# Nanobody variants against a Paenibacillus thioredoxin

The starting design was a nanobody (VHH) that sat across a strand and neighbouring loops of a thiol reductase thioredoxin from Paenibacillus. All structures and outcomes described here were computed, and none was confirmed by experiment.

Target: MKSLNSVEQVREEIQSKRLQLLLLKMHNCSVCEAVQPQTARLLEDYPQIAGAYIYVEDAPELASEYLIFTSPVLILFYEGKEVYRAARFIRFAELEQQLEGYASLLES

Starting nanobody: EVQLVESGGGLVQPGRSLTLSCAASGFTVSTSTNGWYRQAPGKQRELVAAILEDTTYYADSVKGRFTISRDNAKNSIYLQMNSLRPEDTALYYCAARVPGARGAYWGQGTQVTVSS

Backbone model:
């Protein structure tokens, strides 16, 4: 997954990709460290979906802009708009259903 | 059209309680991320409480005194404020992140003043 380190990079990534999955994580977060490799492995099946992560501490403006109040948070963006989010205890079967649905729109 | 309308603010004595309401229209609160923010004069806006599905958050300064809740049938978000203190005096805003939107939606705010 691509590493981002500013709110400007996050905005650019969201705008430049048709389908973007963003992982918002915090330092010293064991759940975050478990979720990231599972997310990366899932994205191997969906190469049309861009994957990126950011530490919220590196861009604290994201907390108020996206109402980030826990970690991890996964946000799926389609054409610059948030269409799905999951927080803290990620249900990967539900996440994969969202990824598959939106990925099929790009292949149609 | 998305709208958030806060109500329930007012002047109260320290130690008393107040319930803030946020009526939402144009979206469903059950599928959004919702929060209450406050801004005191001369201070930056701070997140007070938030809710997404069954996950809630409270700022340390209000934990144990404030409770966020959601009524899906009334499409409304509430903030129950107990044991109010003068430092809770602020303009309180309801906010939402709604699926399909590029940004957050904000209400106009409701004033809470805690003074003897």
């Amino acid at each position: 997954m691509k590493s981002l380190n500013s709110v400007e990079q996050v905005r650019e990534e969201i705008q430049s990709k048709r389908l973007q999955l963003l992982l918002l994580k915090m330092h010293n977060c064991s759940v975050c460290e478990a979720v990231q490799p599972q997310t990366a492995r899932l994205l191997e099946d969906y190469p049309q979906i861009a994957g990126a992560y950011i530490y919220v501490e590196d861009a604290p403006e994201l907390a108020s802009e996206y109402l980030i109040f826990t970690s991890p948070v996964l946000i799926l963006f389609y054409e610059g708009k948030e269409v799905y989010r999951a927080a803290r205890f990620i249900r990967f079967a539900e996440l994969e259903q969202q990824l598959e649905g939106y990925a099929s729109l790009l292949e149609s | 059209e998305v709208q958030l309308v806060e109500s329930g603010g007012g002047l109260v004595q320290p130690g008393r309680s107040l319930t803030l309401s946020c009526a939402a229209s144009g979206f469903t609160v059950s599928t959004s991320t919702n929060g209450w923010y406050r801004q005191a004069p001369g201070k930056q806006r701070e997140l007070v409480a938030a809710i997404l599905e069954d996950t809630t958050y409270y700022a340390d300064s209000v934990k144990g005194r404030f409770t966020i809740s959601r009524d899906n049938a009334k499409n409304s978000i509430y903030l129950q404020m107990n044991s109010l203190r003068p430092e809770d005096t602020a303009l309180y805003y309801c906010a939402a992140r709604v699926p399909g939107a590029r940004g957050a939606y904000w209400g106009q705010g409701t004033q809470v003043t805690v003074s003897s």

Numbering runs sequentially along each chain and follows no antibody scheme. The binder's Thr33 (CDR1) and Ala50, Leu52 and Tyr57 (CDR2) gathered around target Phe69, while Thr33 and framework Tyr37 met target Leu67 on the same loop. Binder Glu53 formed a salt bridge with target Arg91. In CDR3, Arg97 and Gly100 engaged target Glu82, and Arg102 lay against target Gly80 and Lys81.

Each mutant was compared with the reference, meaning the best design up to that point.

## Mutant 1: A50R

A50R ranked lower than the starting design. The small CDR2 alanine had rested against target Phe69, and with arginine the nanobody could not be placed reliably. A long, charged side chain probably suited this hydrophobic spot poorly.

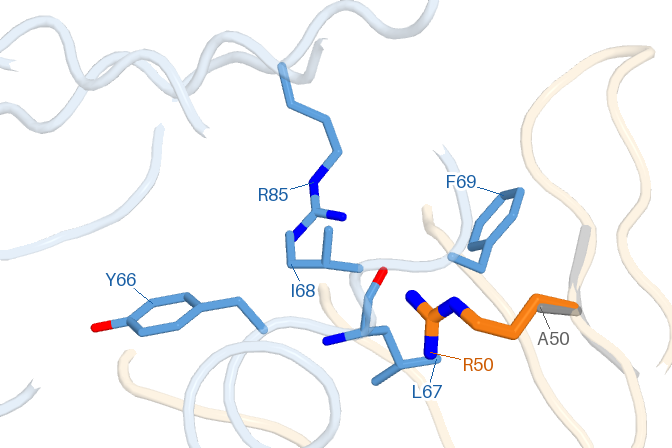
A50R laid onto the earlier pose, with the old side chain gray, the new one orange, and target residues including Leu67, Phe69 and Arg85 blue. In every panel, a dashed line is a polar contact in that particular model; the description keeps to bonds found in a majority of the models.

## Mutant 2: Y57W

Y57W left the ranking about the same and was not kept. Either aromatic side chain at this CDR2 position lay against target Phe69, so the larger ring found no new partner.

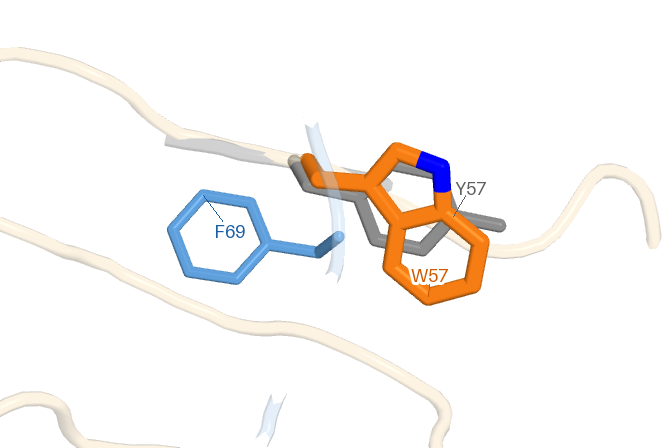
Y57W beside target Phe69.

## Mutant 3: T55I

T55I outperformed the reference in silico and was carried forward. Threonine in CDR2 had only grazed target Phe69, whereas isoleucine settled against both Phe69 and Ala87. Trading a hydroxyl for more hydrocarbon likely covered this nonpolar patch better.

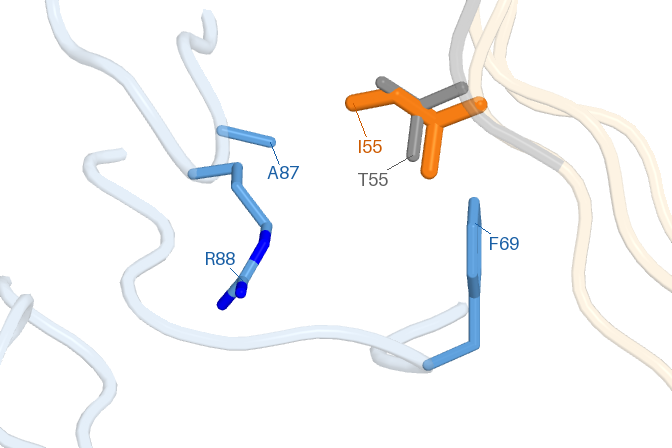
T55I with target Phe69, Ala87 and Arg88.

## Mutant 4: R97Y

R97Y was predicted to impair binding severely. The CDR3 arginine had made a salt bridge to target Glu82, hydrogen-bonded to the Glu65 backbone and leaned on Tyr66, Leu67 and Arg85. Tyrosine gave no trustworthy pose, perhaps because a rigid ring could not fit where a flexible chain had.

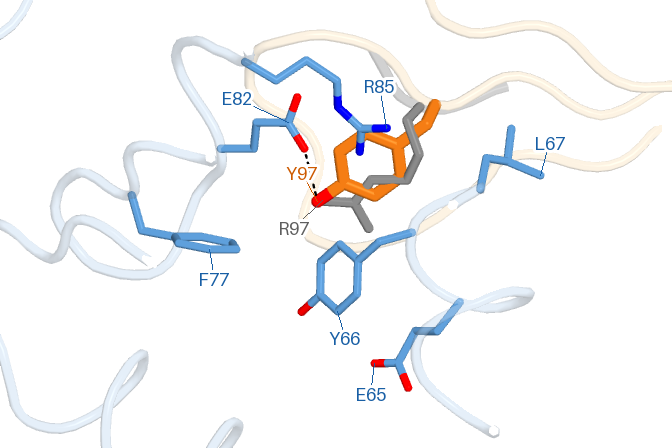
R97Y among target Glu65, Tyr66, Leu67, Glu82 and Arg85.

## Mutant 5: A50M

A50M ranked about level with the reference, so alanine stayed. Methionine kept the contact with target Phe69 and also reached Leu67. That leucine gained binder Ala95 and Ala104 as neighbours but lost Thr33, a rearrangement with no apparent net benefit.

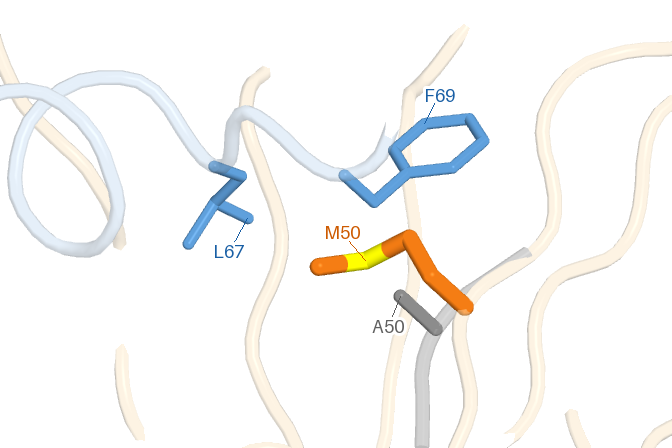
A50M beside target Leu67 and Phe69.

## Mutant 6: A101Y

A101Y made little difference to predicted binding and was set aside. The CDR3 alanine had shared a backbone hydrogen bond with target Glu82, which tyrosine merely brushed. The added ring appeared to have nothing to rest on.

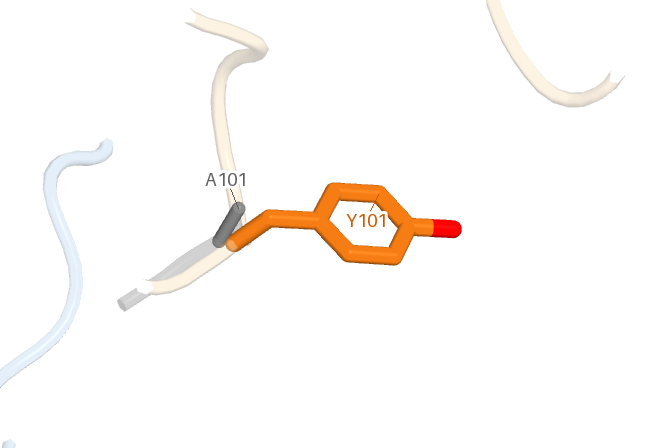
A101Y, with no target residue close enough to be drawn.

## Mutant 7: A96L

With A96L, the design ranked far lower. This alanine at the base of CDR3 had scarcely reached target Leu67, and the leucine variant had no dependable pose. So slight a contact does not explain the drop, though extra bulk may have disturbed the nanobody's own packing.

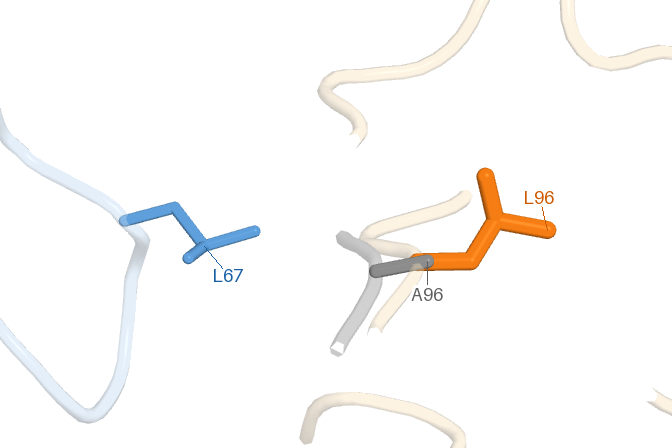
A96L near target Leu67.

## Mutant 8: L52F

L52F was predicted to improve binding and joined T55I in the reference. Phenylalanine retained leucine's contacts with target Phe69 and Arg85 and added Ala87, while binder Ile55 now reached target Thr70. The broader ring plausibly filled more of the space between the target's loop and strand.

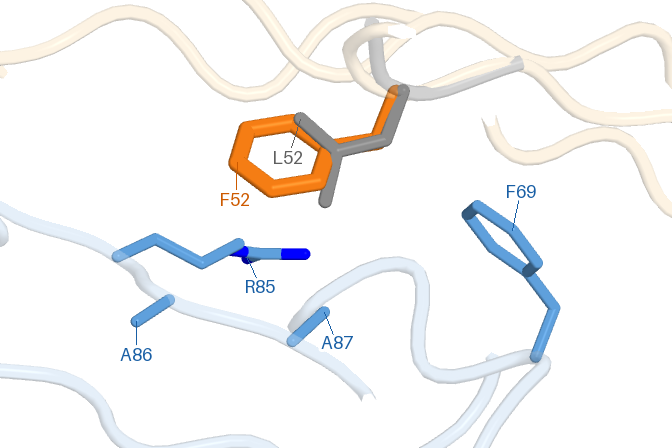
L52F with target Phe69, Arg85, Ala86 and Ala87.

## Mutant 9: R97Y

R97Y, now on the reference containing Phe52, underperformed badly in silico. Arginine had still been bonded to target Glu65 and Glu82, and tyrosine again left the complex uncertain. The change in CDR2 had not made this ring any more acceptable.

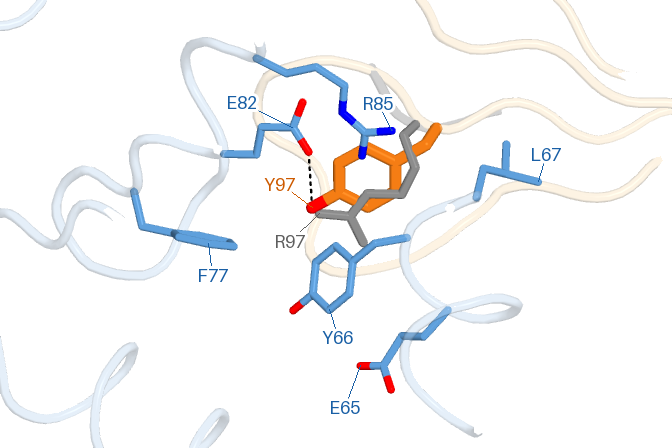
R97Y with target Glu65, Tyr66, Leu67, Phe77, Glu82 and Arg85.

## Mutant 10: A50Y

A50Y ranked far below the reference. Alanine had fitted against target Phe69, but no convincing pose emerged with tyrosine. Its stiff ring presumably could not adapt to the space as methionine had.

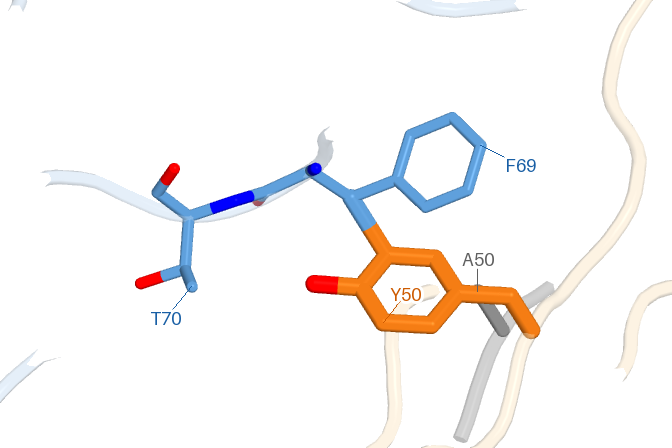
A50Y beside target Phe69 and Thr70.

## Mutant 11: R97T

R97T ranked far higher and became part of the reference. Threonine gave up the salt bridge to target Glu82 and the bond to Glu65, but stayed against Tyr66 and Leu67. It also hydrogen-bonded to target Arg85, where arginine had brought two positive charges close together. Binder Ala95 and Ala104 closed onto target Leu67, and Ala104 paired its backbone with that of target Glu65.

A small neutral residue probably relieved repulsion and let CDR3 sit closer. Removing the charge seems insufficient by itself, since tyrosine was neutral too.

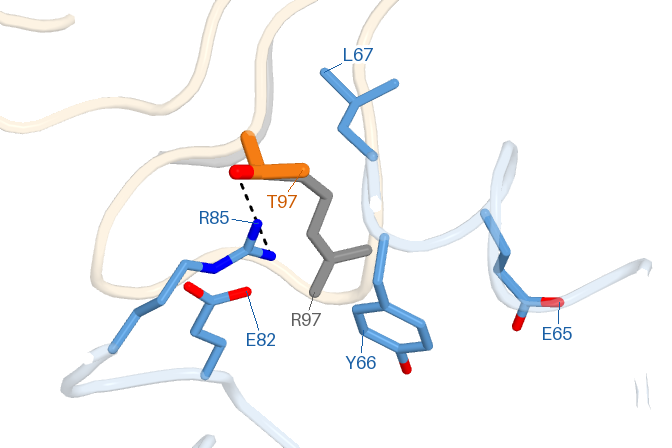
R97T among target Glu65, Tyr66, Leu67, Glu82 and Arg85.

## Mutant 12: F52Y

F52Y performed much like the reference in silico, and phenylalanine was retained. Tyrosine still met target Phe69, Arg85 and Ala87 and gained a hydrogen bond to the Arg85 backbone, but lost Ala86. Binder Thr97 also lost its bond to target Arg85, so the changes may have cancelled.

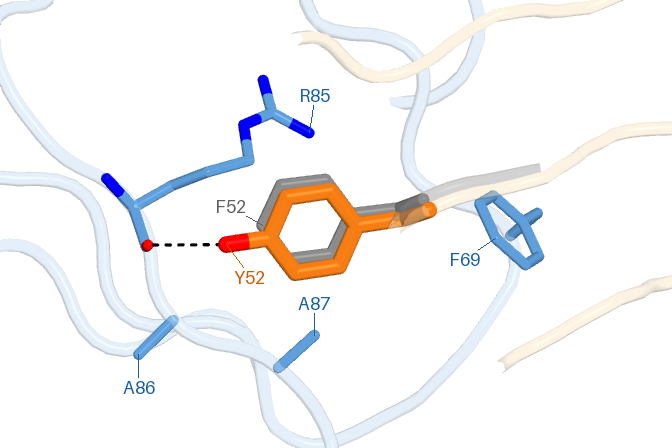
F52Y with target Phe69, Arg85, Ala86 and Ala87.

## Mutant 13: G100S

G100S had no clear effect on rank and was not adopted. Glycine and serine made the same backbone hydrogen bond from CDR3 to target Glu82, an interaction that needs no side chain.

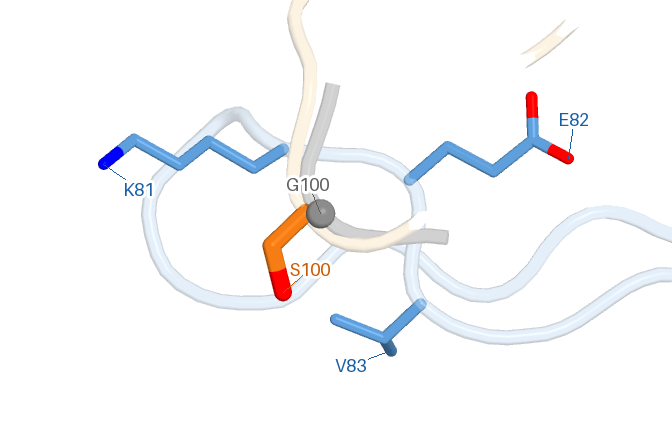
G100S alongside target Lys81, Glu82 and Val83.

## Mutant 14: V98Y

V98Y outperformed the reference in silico and was kept. Both residues at this CDR3 position only skimmed target Glu82, so direct contacts do not explain the gain. Neighbouring Thr97 switched its hydrogen bond from target Arg85 to Glu82 and left Tyr66, which may reflect a shift in the loop.

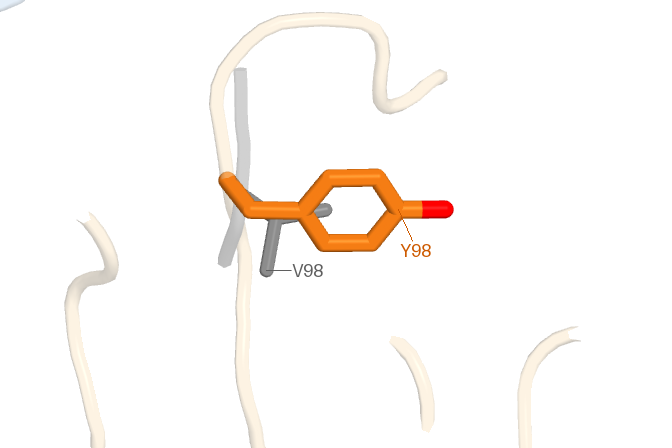
V98Y, with no target residue near enough to show.

## Mutant 15: A50L

A50L was predicted to impair binding greatly. Alanine had sat against target Phe69, while the leucine variant could not be positioned with confidence. Hydrophobicity alone was apparently not enough, and leucine's branching may have crowded a site that tolerated unbranched methionine.

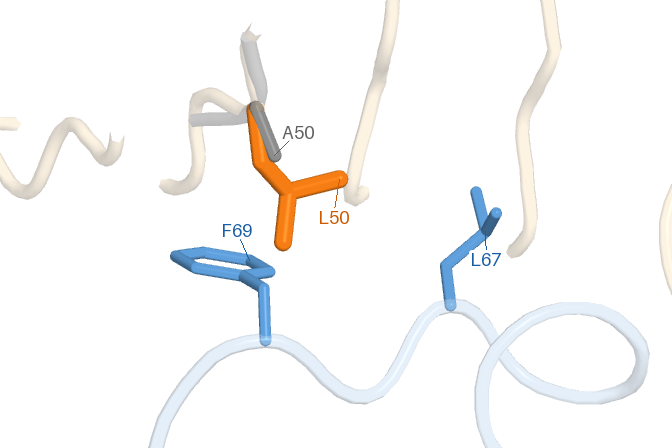
A50L laid onto the earlier pose, beside target Leu67 and Phe69.

## Mutant 16: R102F

R102F roughly matched the reference and was not carried forward. Phenylalanine preserved the packing against target Gly80 and Lys81. It lost arginine's hydrogen bond to the target's Glu79 backbone but also removed a positive charge near Lys81, possibly an even trade.

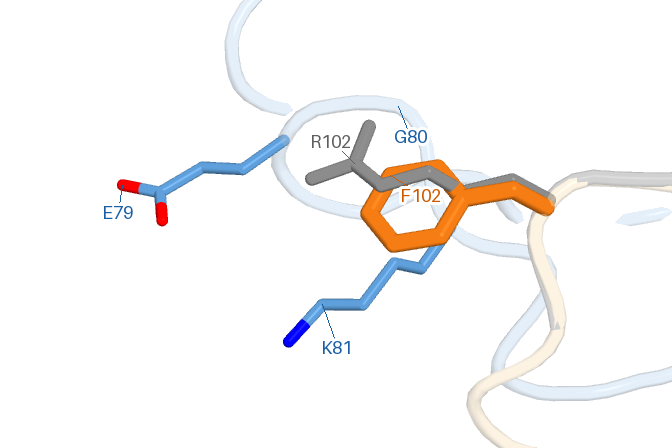
R102F with target Glu79, Gly80 and Lys81.

## Mutant 17: R102S

With R102S, predicted binding was essentially unchanged, and arginine stayed. Serine lacked the bond to target Glu79 and hardly reached Gly80 and Lys81, suggesting that arginine contributed little on balance.

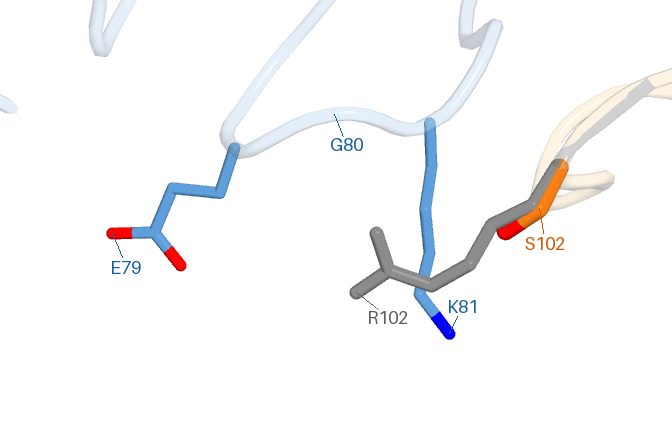
R102S with target Glu79, Gly80 and Lys81.

## What this target wants from a binder

The best design combined T55I, L52F, R97T and V98Y. It ranked far higher than the start, and its interface was predicted with confidence.

Final nanobody: EVQLVESGGGLVQPGRSLTLSCAASGFTVSTSTNGWYRQAPGKQRELVAAIFEDITYYADSVKGRFTISRDNAKNSIYLQMNSLRPEDTALYYCAATYPGARGAYWGQGTQVTVSS

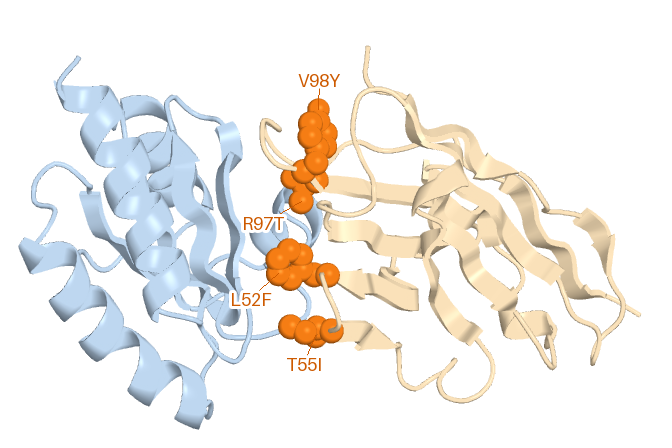
The final complex, with the target pale blue, the binder pale orange and side chains that differ from the start as orange spheres.

The predictions favored hydrophobic cover for target Leu67, Phe69 and Ala87. On the binder, that meant an aromatic ring at 52, isoleucine at 55 and either aromatic tried at 57, with Thr33, Tyr37, Ala95 and Ala104 around target Leu67. Beside target Arg85, they favored small, neutral threonine at binder position 97, even at the cost of a salt bridge. Tyrosine was preferred at 98, for unclear reasons.

Backbone hydrogen bonds tied binder Gly100 and Ala101 to target Glu82, and binder Ala104 to target Glu65. The side chains tried at binder positions 100 to 102 mattered little. The salt bridge from binder Glu53 to target Arg91 remained, though its value was untested.

The changes to avoid, by these predictions, were tyrosine at binder position 97, leucine at 96, and arginine, tyrosine or leucine at 50. Alanine was the safe choice at both 50 and 96, with methionine tolerated at 50.